A surface that mixes charged, polar and aromatic groups poses a chemical problem: a binder must cover the nonpolar parts while supplying partners for the polar atoms it shields from water. Here that surface lies on the helices and loops of a Lactococcus protein with a ribosomal protein eL8/eL30/eS12/Gadd45 domain, and the binder is an 89-residue minibinder. Every structure and binding effect described is computed, not measured.

Target sequence: MTEITEFNKTKLLNALGMAKKAGKIVTGEELVIKSIQAERARLVFVAHDGAENLIKRMTDKTTYYEIPMIDTFSTAELSHAIGSERKVIAVQDKGFAKKMESLMK

Starting binder: SNNGAIDPGPTPEEVVRHMERLAARIERELAALKAAGPGAEVASERAKLRKTARSALGFLERAKEEVDPESRRKLQRVYDRVARVYRQL

At the start, the binder's Pro10, Val15, His18 and Phe59 gather around target Tyr64. Binder Arg25 and Arg62 form salt bridges with target Glu66 and Asp60, respectively. All replacements are in the binder. Each mutant is compared with the parent sequence, meaning the best design so far, and is carried forward only if it improves on it.

Q: Is the interaction with the target likely to be reinforced by p.Arg62Trp?

A: No, it is likely to be severely undermined. Arg62, in the binder's second helix, lies against target Asp60 and forms a salt bridge with it. Tryptophan is bulky and has no positive charge to offer the carboxylate, which may be why the mutant has no reliable modelled position on the target.

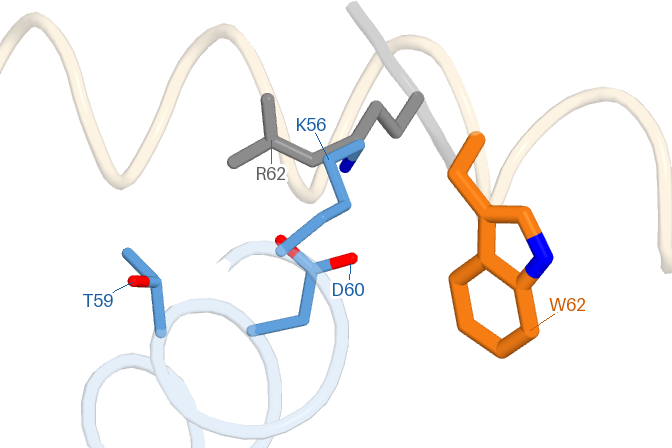
The p.Arg62Trp site near target Lys56, Thr59 and Asp60, with the old side chain gray, the new one orange and target residues blue. Here and below, any dashes link polar atoms that lie close in one sampled model; only those that persist from model to model count as bonds in the text.

Q: After p.His18Leu, does the binder attach to the target better than before?

A: No, it is predicted to attach far less well. His18, in the binder's first helix, rests against target Tyr64 and hydrogen-bonds to its backbone. Leucine can offer nonpolar contact but no side-chain hydrogen bond, a plausible reason why no convincing complex emerges.

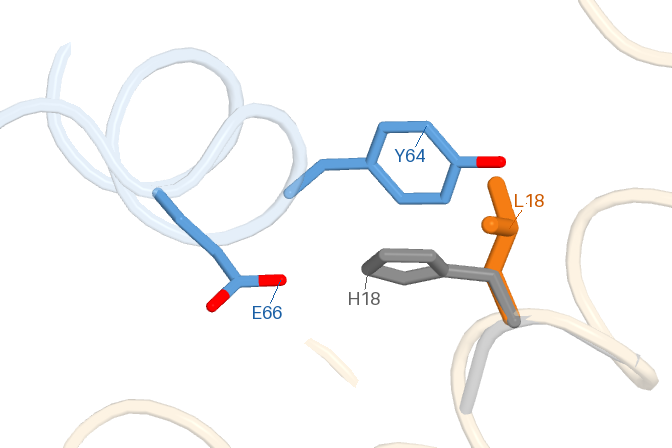
The p.His18Leu mutant laid onto the parent's pose, beside target Tyr64 and Glu66.

Q: Does p.Ser55Arg weaken binding?

A: No, predicted binding looks essentially unaffected. Ser55, in the binder's second helix, sits against target Thr63. The longer arginine leans on target Thr59 and hydrogen-bonds to Thr62 and Thr63. Those bonds bring no net gain, perhaps because they only repay the cost of immobilising a flexible side chain and displacing water.

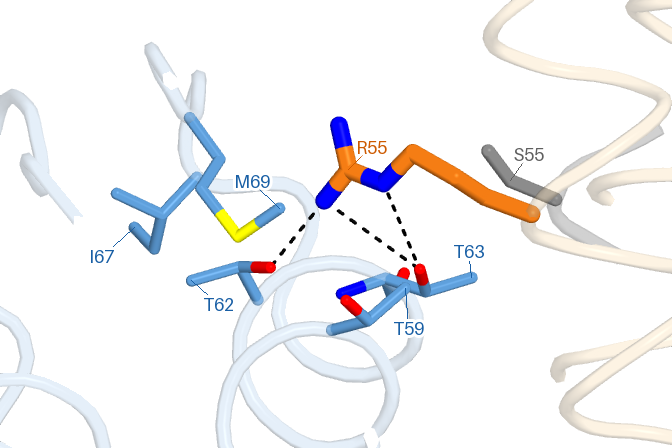
The p.Ser55Arg site with target Thr59, Thr62, Thr63, Ile67 and Met69.

Q: Would the binder bind better or worse after p.Ser55Ala?

A: Neither, it is expected to be similar. Alanine keeps serine's contact with target Thr63 while giving up the hydroxyl, which suggests that this group contributes little.

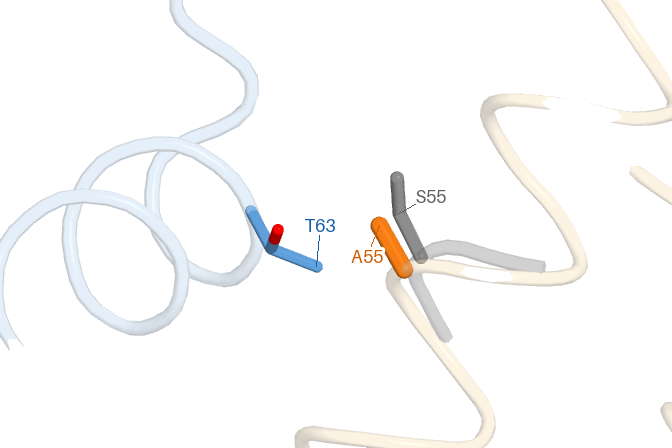
The p.Ser55Ala site next to target Thr63.

Q: Is this binder improved by p.Glu14Trp + p.Ser55Pro?

A: It appears not; predicted binding worsens sharply. Glu14, in the binder's first helix, only grazes target Tyr64, while Ser55 meets target Thr63. The mutant cannot be placed with confidence. Proline lacks the backbone NH that a helix uses for hydrogen bonding, and tryptophan adds bulk near Tyr64, so either could be responsible.

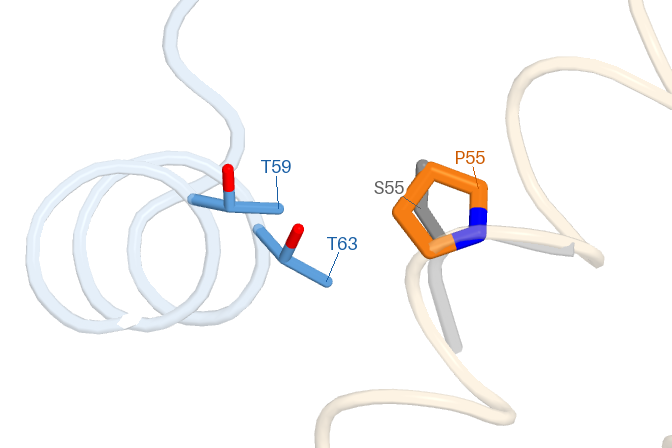
The p.Ser55Pro replacement near target Thr59 and Thr63, with the mutant laid onto the parent's pose.

Q: What is the binding consequence of p.Arg62Met?

A: Greatly reduced binding is predicted. Methionine is long and flexible like arginine, but cannot keep the salt bridge to target Asp60, and the way the mutant docks is uncertain. Since both a slender and a bulky neutral side chain fare badly here, the charge pairing probably matters.

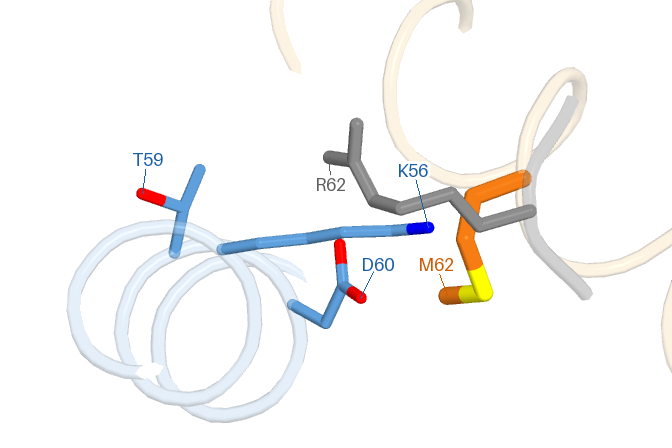
The p.Arg62Met site with target Lys56, Thr59 and Asp60.

Q: Is the interaction likely to be reinforced by p.Pro10Leu + p.Glu14Trp?

A: No, it is likely to be heavily undermined. Pro10, in the binder's opening loop, lies on target Tyr64, with Glu14 at the fringe of that contact. No dependable arrangement is found for the mutant. Tryptophan at 14 has now appeared in two poor mutants, which makes it a suspect, but losing proline's rigidity could also unsettle the loop.

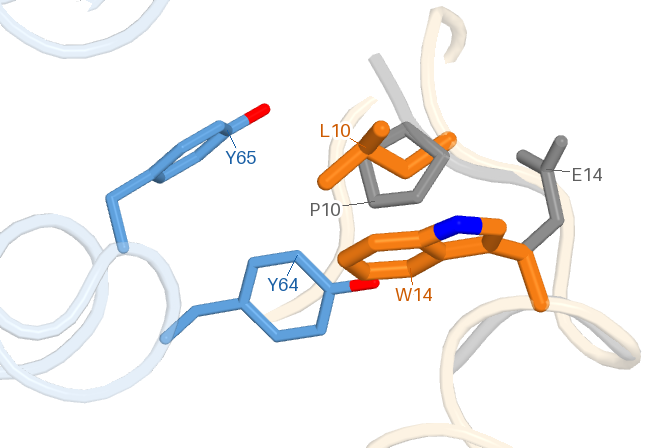
The p.Pro10Leu + p.Glu14Trp mutant laid onto the parent's pose, near target Tyr64 and Tyr65.

Q: After p.Ser1Arg + p.Ala5Leu, does the binder attach better than before?

A: No, it is predicted to attach about as before. Both positions lie in the binder's opening loop, where Ser1 brushes target Glu29 and Ala5 has no lasting contact. The new arginine finds no regular partner, while the leucine settles against target Asp60 and hydrogen-bonds through its backbone to Lys61. The binder also shifts, and its Asp7 leaves target Gln37, so gains and losses may cancel.

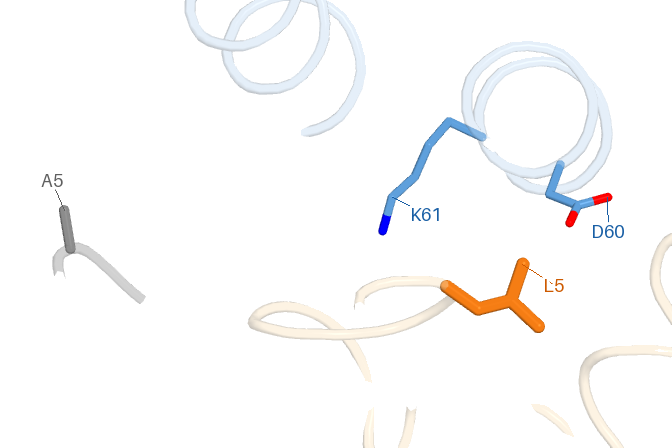
The p.Ala5Leu replacement beside target Asp60 and Lys61, with the old binder laid onto the new pose.

Q: Does p.Glu14Asp + p.Lys51Phe weaken binding?

A: Yes, the prediction is that it does, and by a lot. In the parent sequence, Glu14 only skims target Tyr64, and Lys51, in the second helix, only skims target Met69. Such faint contacts do not explain why the mutant has no credible docked position. Aspartate suits helices less well than glutamate, and phenylalanine removes a positive charge near target Asp71, but these possibilities cannot be separated.

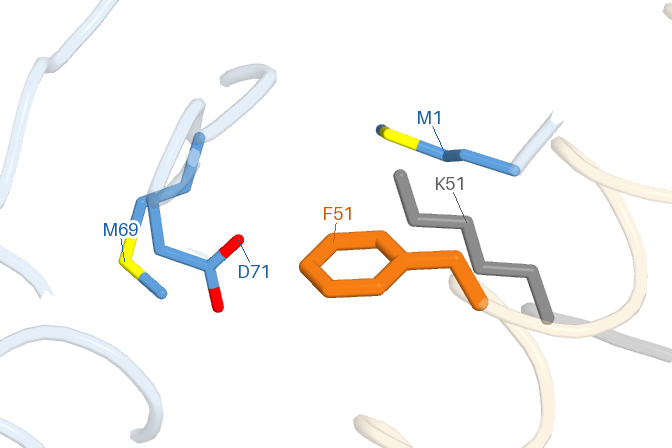
The p.Lys51Phe replacement with target Met1, Met69 and Asp71.

Q: Would the binder bind better or worse after p.His18Phe + p.Arg62Met?

A: Much worse, according to the prediction. Phenylalanine keeps a ring at 18 but cannot hydrogen-bond to the backbone of target Tyr64, and methionine gives up the salt bridge to target Asp60. The complex is left ill defined. Since p.Arg62Met is very damaging alone, this says little about phenylalanine.

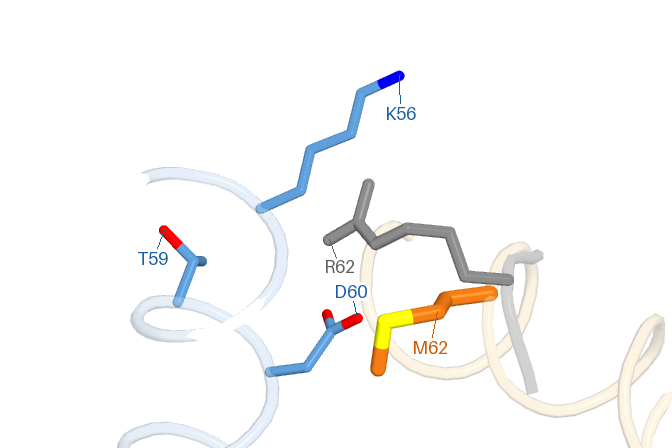
The p.Arg62Met replacement near target Lys56, Thr59 and Asp60, with the double mutant laid onto the parent's pose.

Q: Is this binder improved by p.His18Tyr + p.Arg25His?

A: It appears not; computed binding falls steeply. Both replacements alter polar contacts of the binder's first helix: His18 with the backbone of target Tyr64, and Arg25 with target Glu66. Tyrosine holds its polar group farther out, while histidine is shorter than arginine and mostly uncharged. Either change could account for the lack of a trustworthy complex.

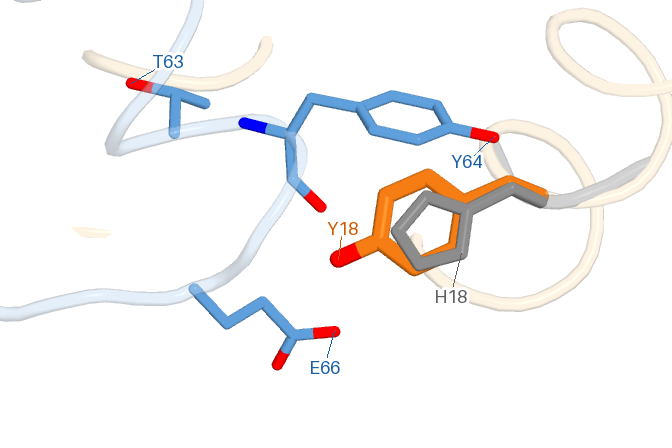
The p.His18Tyr replacement near target Thr63, Tyr64 and Glu66, with the mutant laid onto the parent's pose.

Q: What is the binding consequence of p.Val15Trp?

A: Markedly reduced binding is expected. Val15, in the binder's first helix, provides a compact nonpolar surface for target Tyr64. With tryptophan there, no clear binding mode is found. The large indole probably crowds the space that the tyrosine occupies.

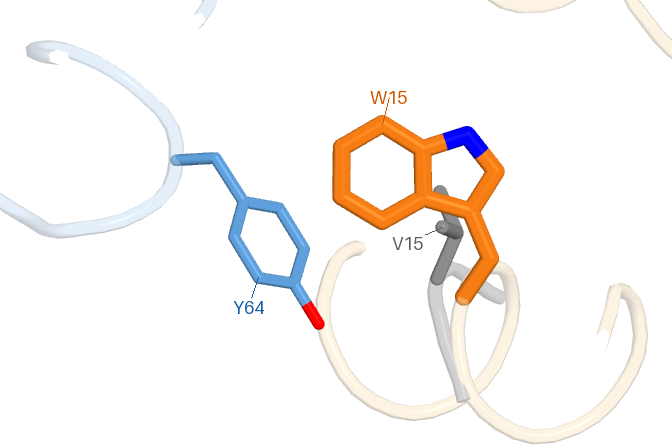
The p.Val15Trp mutant laid onto the parent's pose, next to target Tyr64.

Q: Is the interaction likely to be reinforced by p.Glu14Ala + p.Phe59Met?

A: No, it is likely to be badly undermined. Phe59, in the binder's second helix, contacts both Asp60 and Tyr64 of the target, whereas Glu14 is peripheral. The mutant's placement is unreliable. Flexible methionine may be a poor substitute for a flat, rigid ring, though the alanine could also contribute.

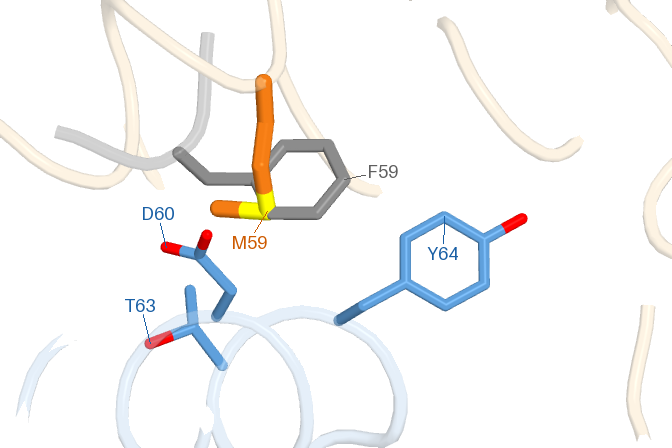
The p.Phe59Met replacement with target Asp60, Thr63 and Tyr64.

Q: After p.Glu14Phe + p.Phe59Asn, does the binder attach better than before?

A: No, it is expected to attach much less well. Small, polar asparagine replaces the ring that meets target Asp60 and Tyr64, and a new ring at 14 does not rescue the complex, whose geometry stays unresolved. This fits a need for Phe59, but both mutants that alter it also lose Glu14.

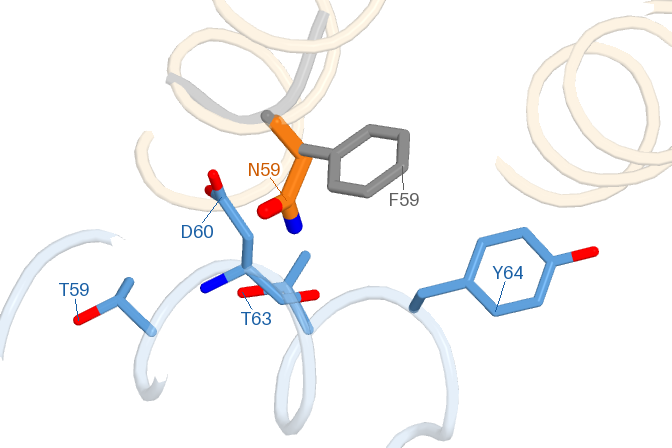
The p.Phe59Asn replacement near target Thr59, Asp60, Thr63 and Tyr64, with the mutant laid onto the parent's pose.

Q: Does p.Glu14Asn + p.His18Tyr weaken binding?

A: Yes, it is predicted to weaken it considerably. Asparagine removes a charge at the edge of target Tyr64, and tyrosine replaces the histidine that bonds to that residue's backbone. No firm docking results. A lost hydrogen bond is a reasonable guess, although neither replacement is tested alone.

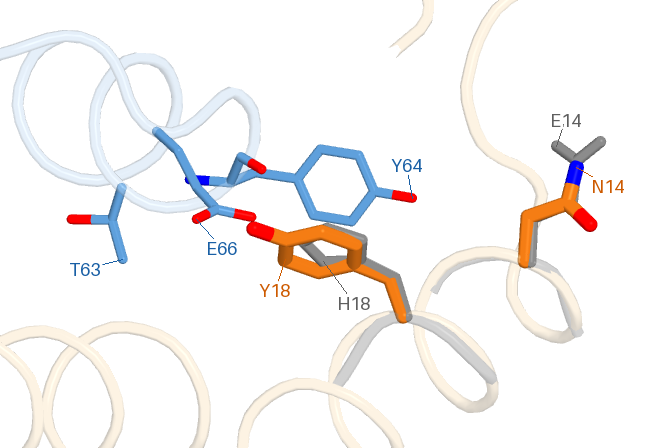
The p.Glu14Asn + p.His18Tyr mutant laid onto the parent's pose, near target Thr63, Tyr64 and Glu66.

Q: Would the binder bind better or worse after p.His18Trp?

A: Far worse, by the prediction. Tryptophan, like histidine, has an aromatic ring with an NH, yet the mutant finds no assured place on the target. Taken with the other replacements at 18, this suggests that the backbone of target Tyr64 needs a polar partner of just the right size and reach.

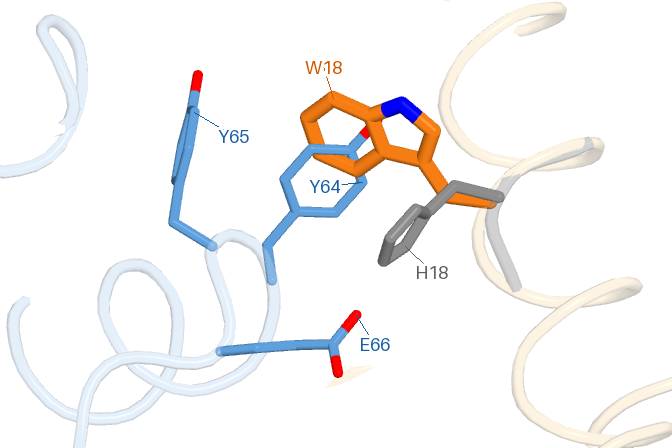
The p.His18Trp mutant laid onto the parent's pose, beside target Tyr64, Tyr65 and Glu66.

Q: Is this binder improved by p.Gly39Ser + p.Ser55Asn?

A: It appears so, with a large predicted gain. Asn55 keeps the contact with target Thr63 and extends it to Thr59, and binder Met19 now meets target Tyr64. Position 39, in a binder loop, makes no sustained target contact before or after. A compact amide may suit the two threonines, but arginine also reaches Thr59 without benefit, and serine at 39 may steady its loop, so neither replacement can take the credit alone. Both are carried into the new parent sequence.

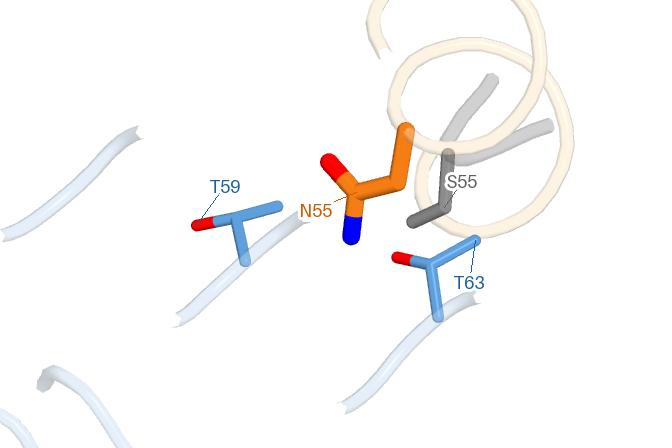
The p.Ser55Asn replacement with target Thr59 and Thr63.

Q: What is the binding consequence of p.Pro10His?

A: Strongly enhanced binding is predicted. Where proline meets only target Tyr64, histidine lies against both Tyr64 and Tyr65, and its polar aromatic ring plausibly suits the pair. More of the binder's opening loop also engages: Asn2 hydrogen-bonds to target Gln37, the Gly4 backbone bonds to target Lys61, and Ala5 rests on target Asp60. Binder His18 loses a contact it has with target Glu66 in the parent sequence. The histidine at 10 is carried forward alongside Ser39 and Asn55.

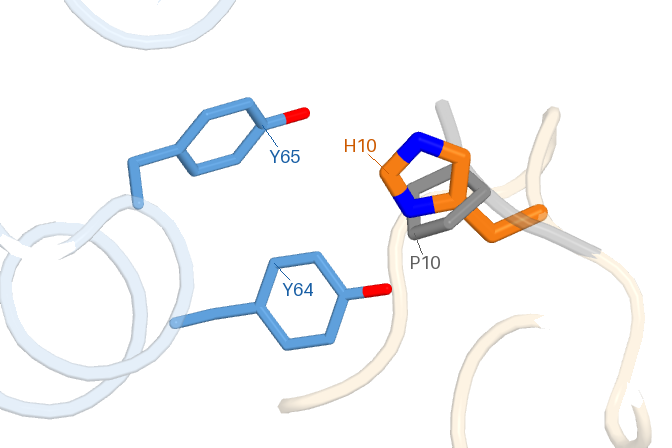
The p.Pro10His site with target Tyr64 and Tyr65.

Q: Is the interaction likely to be reinforced by p.His10Val + p.Gly58Tyr?

A: No, it is likely to be greatly undermined. Valine only grazes target Tyr64 and no longer reaches Tyr65. In the second helix, Gly58 lies at the fringe of target Asp60, and the tyrosine replacing it finds no consistent partner. Binder His18 regains target Glu66, but the loop contacts of Asn2, Gly4 and Ala5 disappear. This reversal suggests that His10 helps hold the loop in place, though the tyrosine may share the blame.

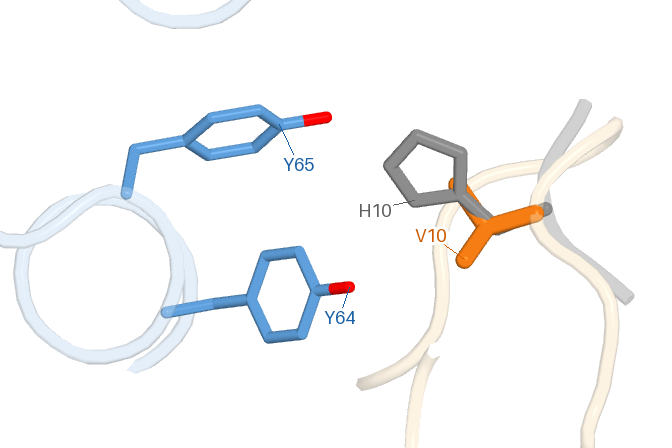
The p.His10Val replacement beside target Tyr64 and Tyr65.

The best design overall carries p.Pro10His + p.Gly39Ser + p.Ser55Asn. It is predicted to bind far better than the starting binder, and its interface is modelled with confidence.

Final binder: SNNGAIDPGHTPEEVVRHMERLAARIERELAALKAAGPSAEVASERAKLRKTARNALGFLERAKEEVDPESRRKLQRVYDRVARVYRQL

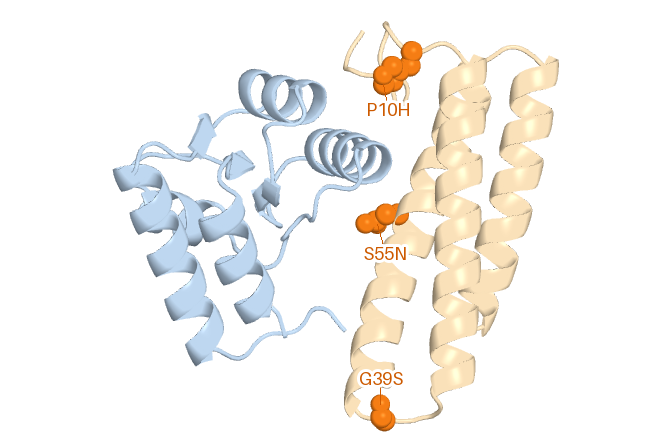
The whole final complex, with the target pale blue, the binder pale orange and the side chains that differ from the start as orange spheres.

The predictions favor a binder that fits closely around target Tyr64. They favor histidine at binder position 10, spanning both target tyrosines, compact valine at 15, and histidine at 18 for the backbone hydrogen bond. Met19 and Phe59 complete this cradle, although the case for phenylalanine rests on double mutants.

Around that centre, they favor complementary charges. The clearest case is binder Arg62 opposite target Asp60. The final model also pairs binder Arg25 with target Glu66, Lys51 with target Asp71, and Asp7 with target Lys61, though none of these is tested alone. The binder's opening loop adds hydrogen bonds to target Gln37, Lys61 and Tyr65. Position 55, facing the target's threonines, tolerates both small and long side chains, and fares best as asparagine accompanied by Ser39.

The predictions argue against neutral replacements for the binder's Arg62, tryptophan at 15, and nonpolar or larger rings and chains in place of His18. More tentatively, they discourage proline at 55 and changes to Glu14, which fare badly every time but always accompany another replacement.